Substitutions in a nanobody modelled against Csm2

The target was bacterial Csm2, a small subunit of type III-A CRISPR interference complexes.

Target sequence: MTMIHTIMTADESGKELVQHAERLAAALVNENVTRTKIRGIFTEVRQIEAMWRTEGRQADALRRLMMLKPKLAYQTARTPALAQLKDALSEAIDEVEKCPAERRDAAFDRFVDLFEAILAYHRARGGRD

Starting nanobody: QWQLVESGGGLVQAGGSLRLSCTASGRGSIVKFSGWYRQTAGNEREWVAFILAGGIAMYADSVKGRFTISRDNAKNTVYLQMNSLKPEDTAVYYCARLVSSLSTNEETEYWGQGTPVTVSS

Structure prediction before any mutation:
């Protein structure tokens, strides 16, 4: 059982999510990952979120979310410092896909919360553009 | 266009409390997160707290347990409740919001004018 699995399936208070996001963001800052290097990932997550919250589009959004995994791998091949971000998000995406359908909205919300917390901490801890 | 208006600063004794407010005008944009920074003379701005679109609050270690960030979406306002204030909290406090355009996905960071907080011993 991993920390991401706990965040995605339990962690009702969000305490583990926030703590893990802080650690990931610190690692990104320490390795000089800039906001520019993650902008493409960020834009894609925003578009998926908008689609997910649109009536009738969730199945399409889920497929697009699954396609984010190879995009993360590609970005990490070009910028190895993204590896921890890629691993965390890829695992969170897997948790969204494999959870029971009745829990999938909640799992997706957890994925978005995790991603947003990482970005917020990255900015707060001195992440540059 | 987004404008942020801050209020609630001032002079307070150590151990006291203040509540800062930050009200925004703006339409057609997604607020990603809102928060507060502070700045003392000769230093870079220091992060204090963020609240995410989903409502999760995050705090710098120096203010955890003393400060609480919250928001009222109906009033488009973010609050920073500052309790158990210390002289070290003396600074100009700035609210900030990161917003995203729905049409272009461009991000823009908006800042308030700053509100001075002085904590006397």
């Amino acid at each position: 059982m991993t920390m991401i699995h706990t965040i995605m399936t339990a962690d009702e208070s969000g305490k583990e999510l926030v703590q893990h996001a802080e650690r990931l963001a610190a690692a990104l800052v320490n390795e000089n990952v800039t906001r520019t290097k993650i902008r493409g990932i960020f834009t894609e997550v925003r578009q998926i979120e908008a689609m997910w919250r649109t009536e009738g589009r969730q199945a399409d959004a889920l497929r697009r979310l699954m396609m984010l995994k190879p995009k993360l791998a590609y970005q990490t091949a070009r910028t190895p410092a993204l590896a921890q971000l890629k691993d965390a998000l890829s695992e969170a995406i897997d948790e969204v896909e494999k959870c029971p359908a009745e829990r999938r909205d909640a799992a997706f919300d957890r994925f978005v919360d995790l991603f947003e917390a990482i970005l917020a901490y990255h900015r707060a801890r001195g992440g540059r553009d | 266009q987004w404008q942020l208006v801050e209020s609630g600063g001032g002079l307070v004794q150590a151990g006291g409390s203040l509540r800062l407010s930050c009200t925004a005008s703006g339409r057609g944009s997604i607020v990603k997160f809102s928060g507060w920074y502070r700045q003392t003379a000769g230093n870079e701005r220091e992060w204090v707290a963020f609240i995410l679109a989903g409502g999760i609050a995050m705090y710098a270690d120096s203010v955890k347990g003393r400060f609480t960030i919250s928001r009222d979406n109906a009033k488009n306002t973010v609050y920073l409740q500052m309790n158990s204030l210390k002289p070290e909290d003396t600074a100009v406090y700035y609210c900030a919001r990161l917003v995203s355009s729905l049409s272009t996905n461009e991000e823009t960071e908006y800042w308030g004018q700053g509100t001075p907080v002085t904590v006397s011993s």

The site lay across helices of the target, where a nonpolar patch (L17, V18, A117, A120, Y121, A124) adjoined charged residues, including R46, E49, D113, E116 and R123. Numbering is sequential along each chain rather than by an antibody scheme, and all substitutions are the binder's. Each mutant was built on the best design so far, the template, and compared with it. None of these nanobodies was made or assayed; structures and binding effects alike are predictions.

1. F33->L changed a CDR1 residue resting on target A120, and N105->L a CDR3 residue grazing target Q47. Where both were made, predicted affinity climbed, and the mutant became the template. L33 kept the A120 contact, while L105 settled against target Q47 and A50, a plausible source of the gain.

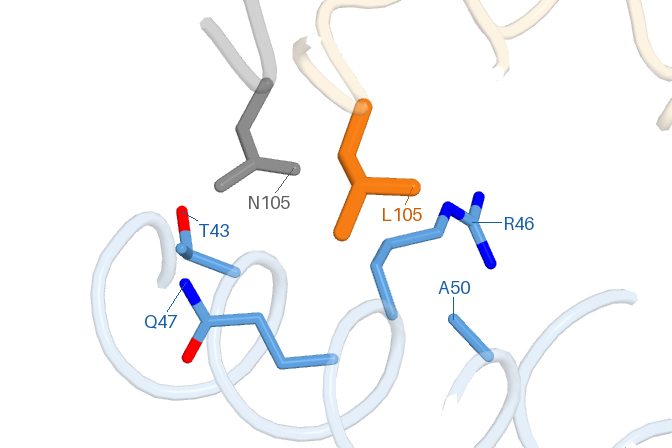
N105->L, with the old side chain gray, the new one orange, and target T43, R46, Q47 and A50 blue. Dashes in these pictures mark polar contacts in a single prediction; the discussion ignores those that don't recur across predictions.

2. K32->H, L33->W and M58->Y replaced a lysine salt-bridged to target E49 and E116, a leucine on target A120, and a methionine spanning the nonpolar patch. Adding them was predicted to make binding far weaker. No reliable pose emerged; lost charge and crowding by larger rings were both possible causes.

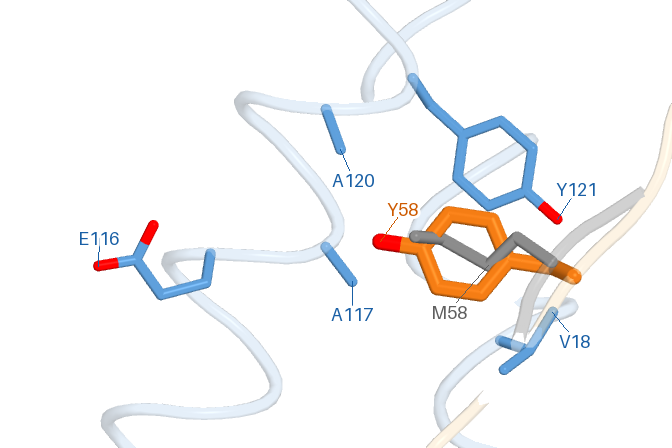
M58->Y beside target V18, A117, A120 and Y121.

3. L33->Y altered the contact with target A120, and G54->H a CDR2 glycine brushing target D113. Afterwards, the modelled binder held on about as tightly as the template, which was kept. H54 hydrogen-bonded to D113, but Y33 only skimmed A120 and neighbouring packing loosened, so gains and losses may have cancelled.

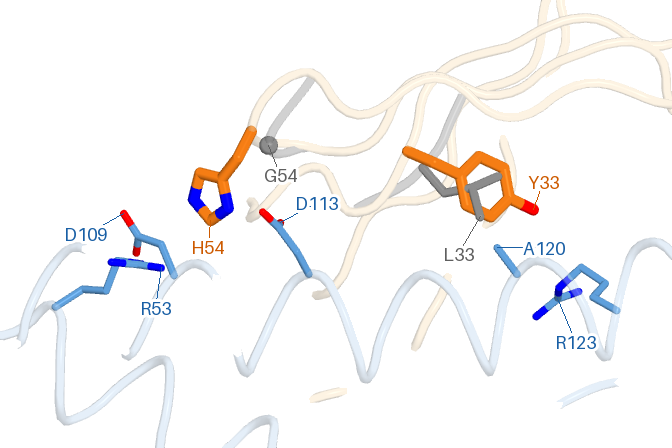
G54->H and L33->Y with target D109, D113, A120 and R123.

4. A53->M in CDR2 and S101->N in CDR3 changed residues with no lasting target contact. For this mutant, predicted affinity fell. M53 just reached target E49 and N101 engaged nothing, so the contacts did not explain the loss.

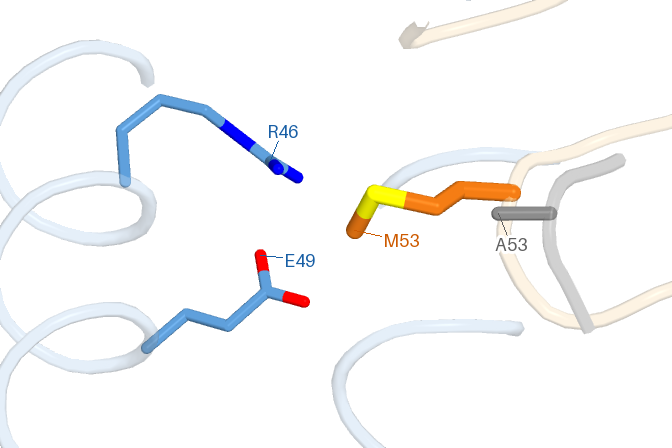
A53->M near target R46 and E49.

5. L33->N and L52->E replaced leucines lying on target A120 and on target E116 and A117, respectively. The computed interface was far worse than the template's, and the binder could not be placed with confidence. Nonpolar cover was probably lost, and a carboxylate beside E116 would invite repulsion.

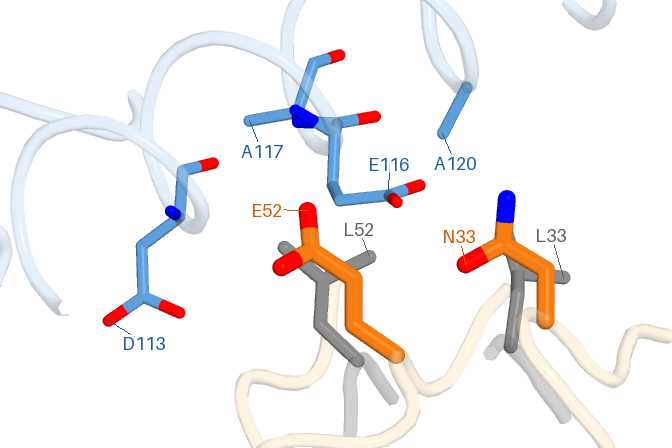
L52->E and L33->N with target D113, E116, A117 and A120.

6. K32->H, F50->V and E107->I changed the lysine paired with target E49 and E116, a CDR2 ring covering target A120 and A124, and a CDR3 glutamate bridging target R46 and R123. With these made, predicted affinity dropped steeply. The pose shifted: H32 and I107 lay against R46 without salt bridges, and V50 scarcely reached A120. Lost charge pairing and lost packing probably both contributed.

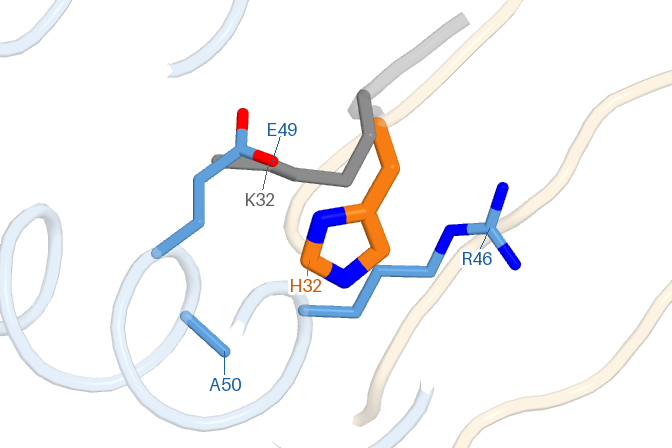
K32->H near target R46, E49 and A50, with the old binder superposed on the new pose.

7. K32->Y and L52->N altered two neighbours of target E116, and I56->H a CDR2 residue against target L17 and D113. Together they were expected to weaken binding greatly. Y32 leaned on target R46 and E116, H56 hydrogen-bonded to D113, and N52 made only glancing contact. The new hydrogen bond apparently could not repay the lost salt bridges and nonpolar packing.

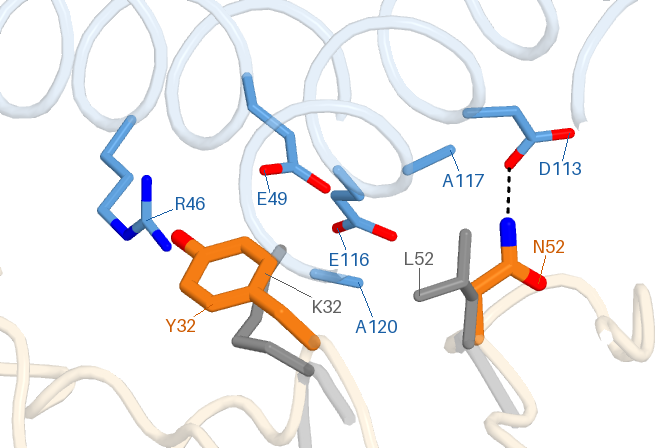
K32->Y and L52->N with target R46, E49, D113 and E116.

8. L52->Q, I56->P and A57->I changed a CDR2 stretch facing target E116, L17 and V18, while L98->D replaced a CDR3 leucine on target R123. Afterwards, the binder was predicted to hold on far more loosely than the template. No dependable pose was found; a polar residue at 52 or a proline distorting the loop could have been responsible.

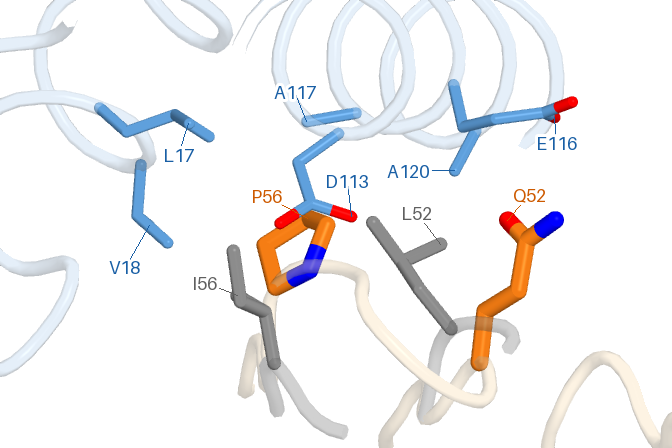
L52->Q and I56->P, overlaid on the template's pose, with target L17, V18, E116 and A117.

9. L105->D and E109->S replaced the leucine on target Q47 and A50 and a CDR3 glutamate salt-bridged to target R123. This mutant's predicted affinity fell below the template's. D105 lay against target R39 instead, S109 lost touch, and binder K32 and E107 also lost salt bridges, suggesting that the disturbance spread through the charged network.

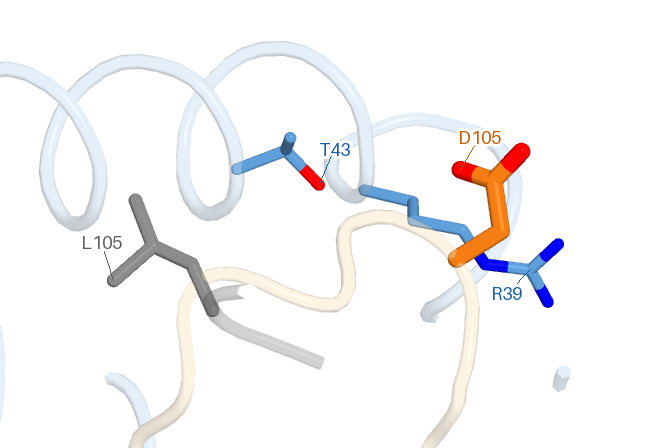
L105->D near target R39 and T43, with the old binder superposed on the new pose.

10. L33->W and M58->K changed two residues touching target A120, the methionine also reaching target V18, A117 and Y121. The predicted interface was much poorer than the template's, with no trustworthy pose. Tryptophan may have been too bulky, or lysine's charge costly to bury, but neither was tried alone.

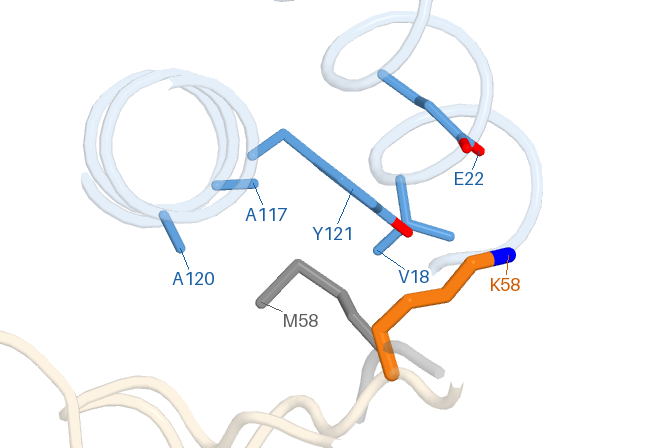
M58->K among target V18, E22, A117, A120 and Y121.

11. L52->Q and E107->I removed the leucine on target E116 and A117 and the glutamate paired with target R46 and R123. Where both were made, computed affinity fell sharply, and the binder's placement became uncertain. Each had appeared in an earlier large loss, consistent with a need for nonpolar packing at 52, an acid at 107, or both.

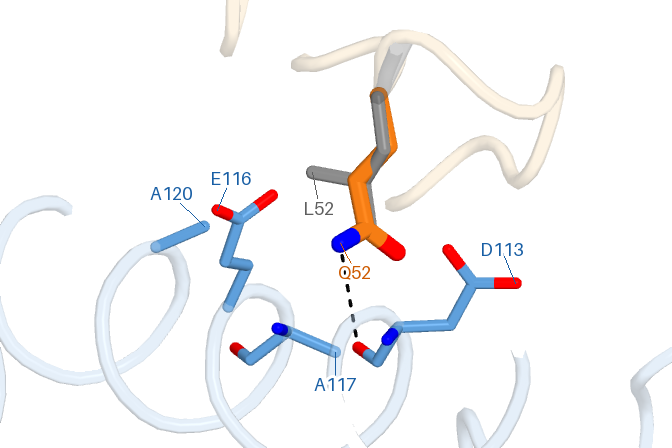
L52->Q beside target D113, E116, A117 and A120.

12. A57->E changed a residue grazing target V18, while L98->Q and E109->Y changed the packing and salt-bridge partners of target R123. Adding them was predicted to tighten binding, and this became the template. Y109 lay against R123, E57 still grazed V18, and Q98 brushed target R46, while binder M58 lost some packing. An aromatic ring can sit well against arginine and may have made up for the salt bridge, as the earlier serine could not.

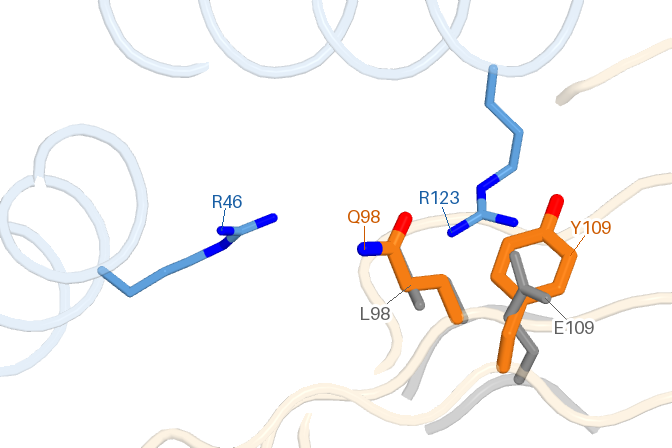
E109->Y and L98->Q with target R46 and R123.

13. G54->A and I56->T changed residues that brushed and pressed against target D113, respectively. Afterwards, the modelled binder held on far more loosely than the template. A54 only skimmed D113, as did T56, which also grazed target V18. Threonine probably gave up useful packing, though the contacts hardly accounted for so large a loss.

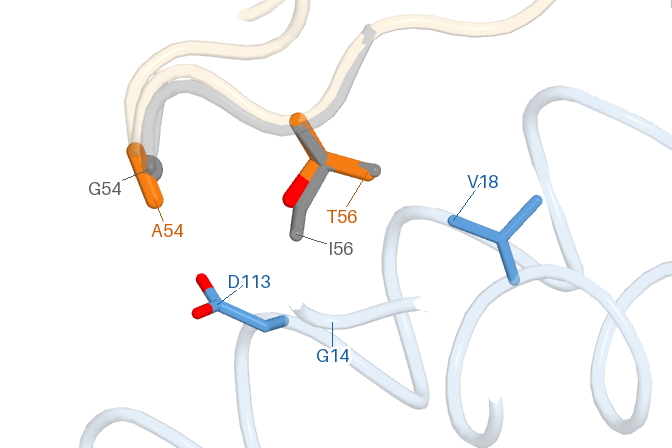
I56->T and G54->A with target G14, V18 and D113.

14. S29->Y and V99->A changed residues without steady contacts, while K32->R and E107->D changed the salt-bridge partners of target E49 and R46, respectively. For this mutant, predicted affinity rose, and all four were carried forward. R32 and D107 kept those bridges, and Y29 and A99 stayed off the target. Conserving the charges probably made the swaps tolerable, but no new contact explained the gain.

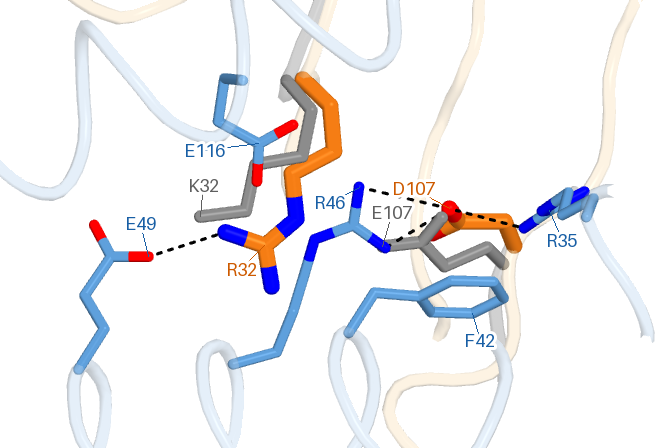
K32->R and E107->D with target F42, R46, E49 and E116.

15. F50->G, I56->M and L105->N replaced the ring on target A120 and A124, the isoleucine on target D113, and the leucine on target Q47. The computed interface was far worse than the template's. M56 spread over target L17, V18 and D113, but G50 made no lasting contact and N105 only faint ones. Uncovering the two alanines was probably costly, as with valine at 50.

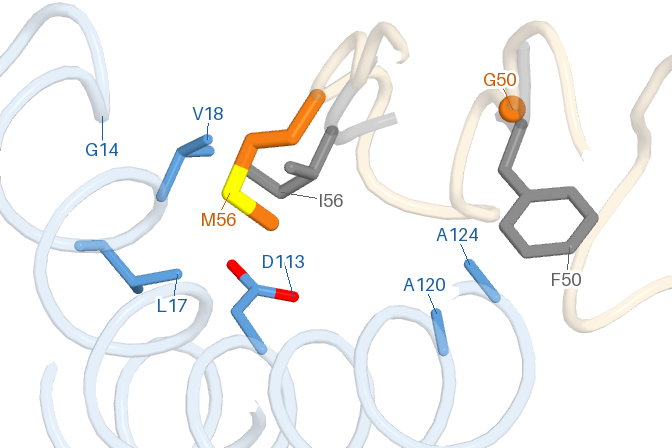
I56->M and F50->G with target L17, V18, D113, A120 and A124.

16. R32->G, S100->L and D107->Y changed three residues around target R46, and L52->R the leucine on target E116 and A117. With these made, predicted affinity plunged, and no convincing pose remained. Removing both salt-bridging side chains while putting a charge at 52 was presumably too much.

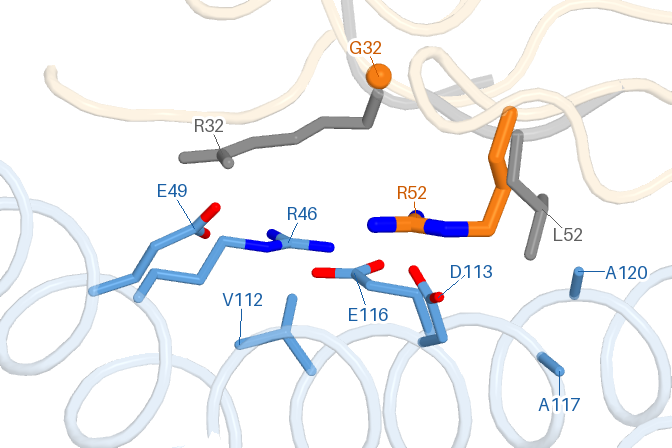
L52->R and R32->G, overlaid on the template's pose, with target R46, E49, E116 and A117.

17. M58->A shortened a residue on target A120 and Y121, and S100->T changed a CDR3 serine just touching target R46. Adding them was expected to make binding tighter, and the mutant became the template. T100 hydrogen-bonded to R46, while A58 stayed on Y121, which binder F50 now reached too. The smaller side chain may have let the surfaces settle together, although the two effects were not separated.

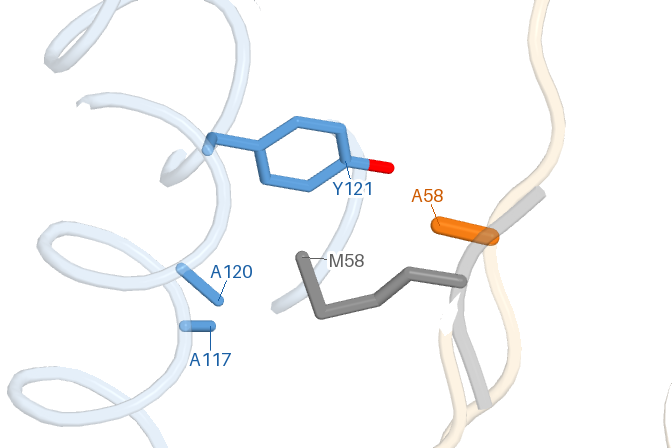
M58->A beside target A117, A120 and Y121.

18. R32->Q, L33->D, L52->I and T100->A changed partners of target E49, A120, A117 and R46, respectively. Afterwards, the binder was predicted to hold on more loosely than the template. I52 preserved leucine's contacts, but the salt bridge at 32 and the hydrogen bond at 100 vanished, and D33 sat near the like-charged target E116. These polar changes seemed the likelier cause.

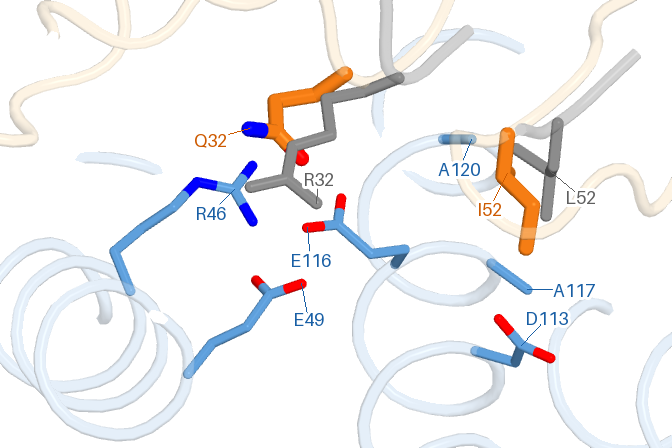
L52->I and R32->Q with target R46, E49, E116 and A117.

The best design was mutant 17, which combined the substitutions of mutants 1, 12, 14 and 17. Its interface was modelled with confidence, and it was predicted to bind far better than the starting nanobody.

Final sequence: QWQLVESGGGLVQAGGSLRLSCTASGRGYIVRLSGWYRQTAGNEREWVAFILAGGIEAYADSVKGRFTISRDNAKNTVYLQMNSLKPEDTAVYYCARQATSLSTLEDTYYWGQGTPVTVSS

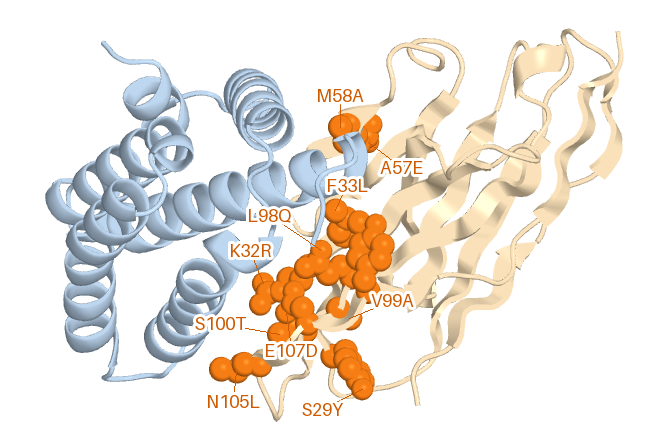
The final complex, with the target pale blue, the binder pale orange, and side chains differing from the start as orange spheres.

Against this target, the predictions favor nonpolar cover for the alanine-rich patch: aromatic binder residues W47 and F50 over target Y121 and A124, leucine at 33 on target A120, and aliphatic side chains at 52 and 56 toward target A117 and L17. Alanine suffices at 58. On the charged side, they favor a basic residue at 32 for target E49, an acid at 107 and threonine at 100 for target R46, and tyrosine at 109 against target R123, with leucine at 105 on nearby target A50. They disfavor polar or charged residues at 52, small ones at 50, tryptophan at 33, tyrosine or lysine at 58, and loss of charge at 32 or 107. Because every mutant carried several substitutions, each of these preferences remains an inference.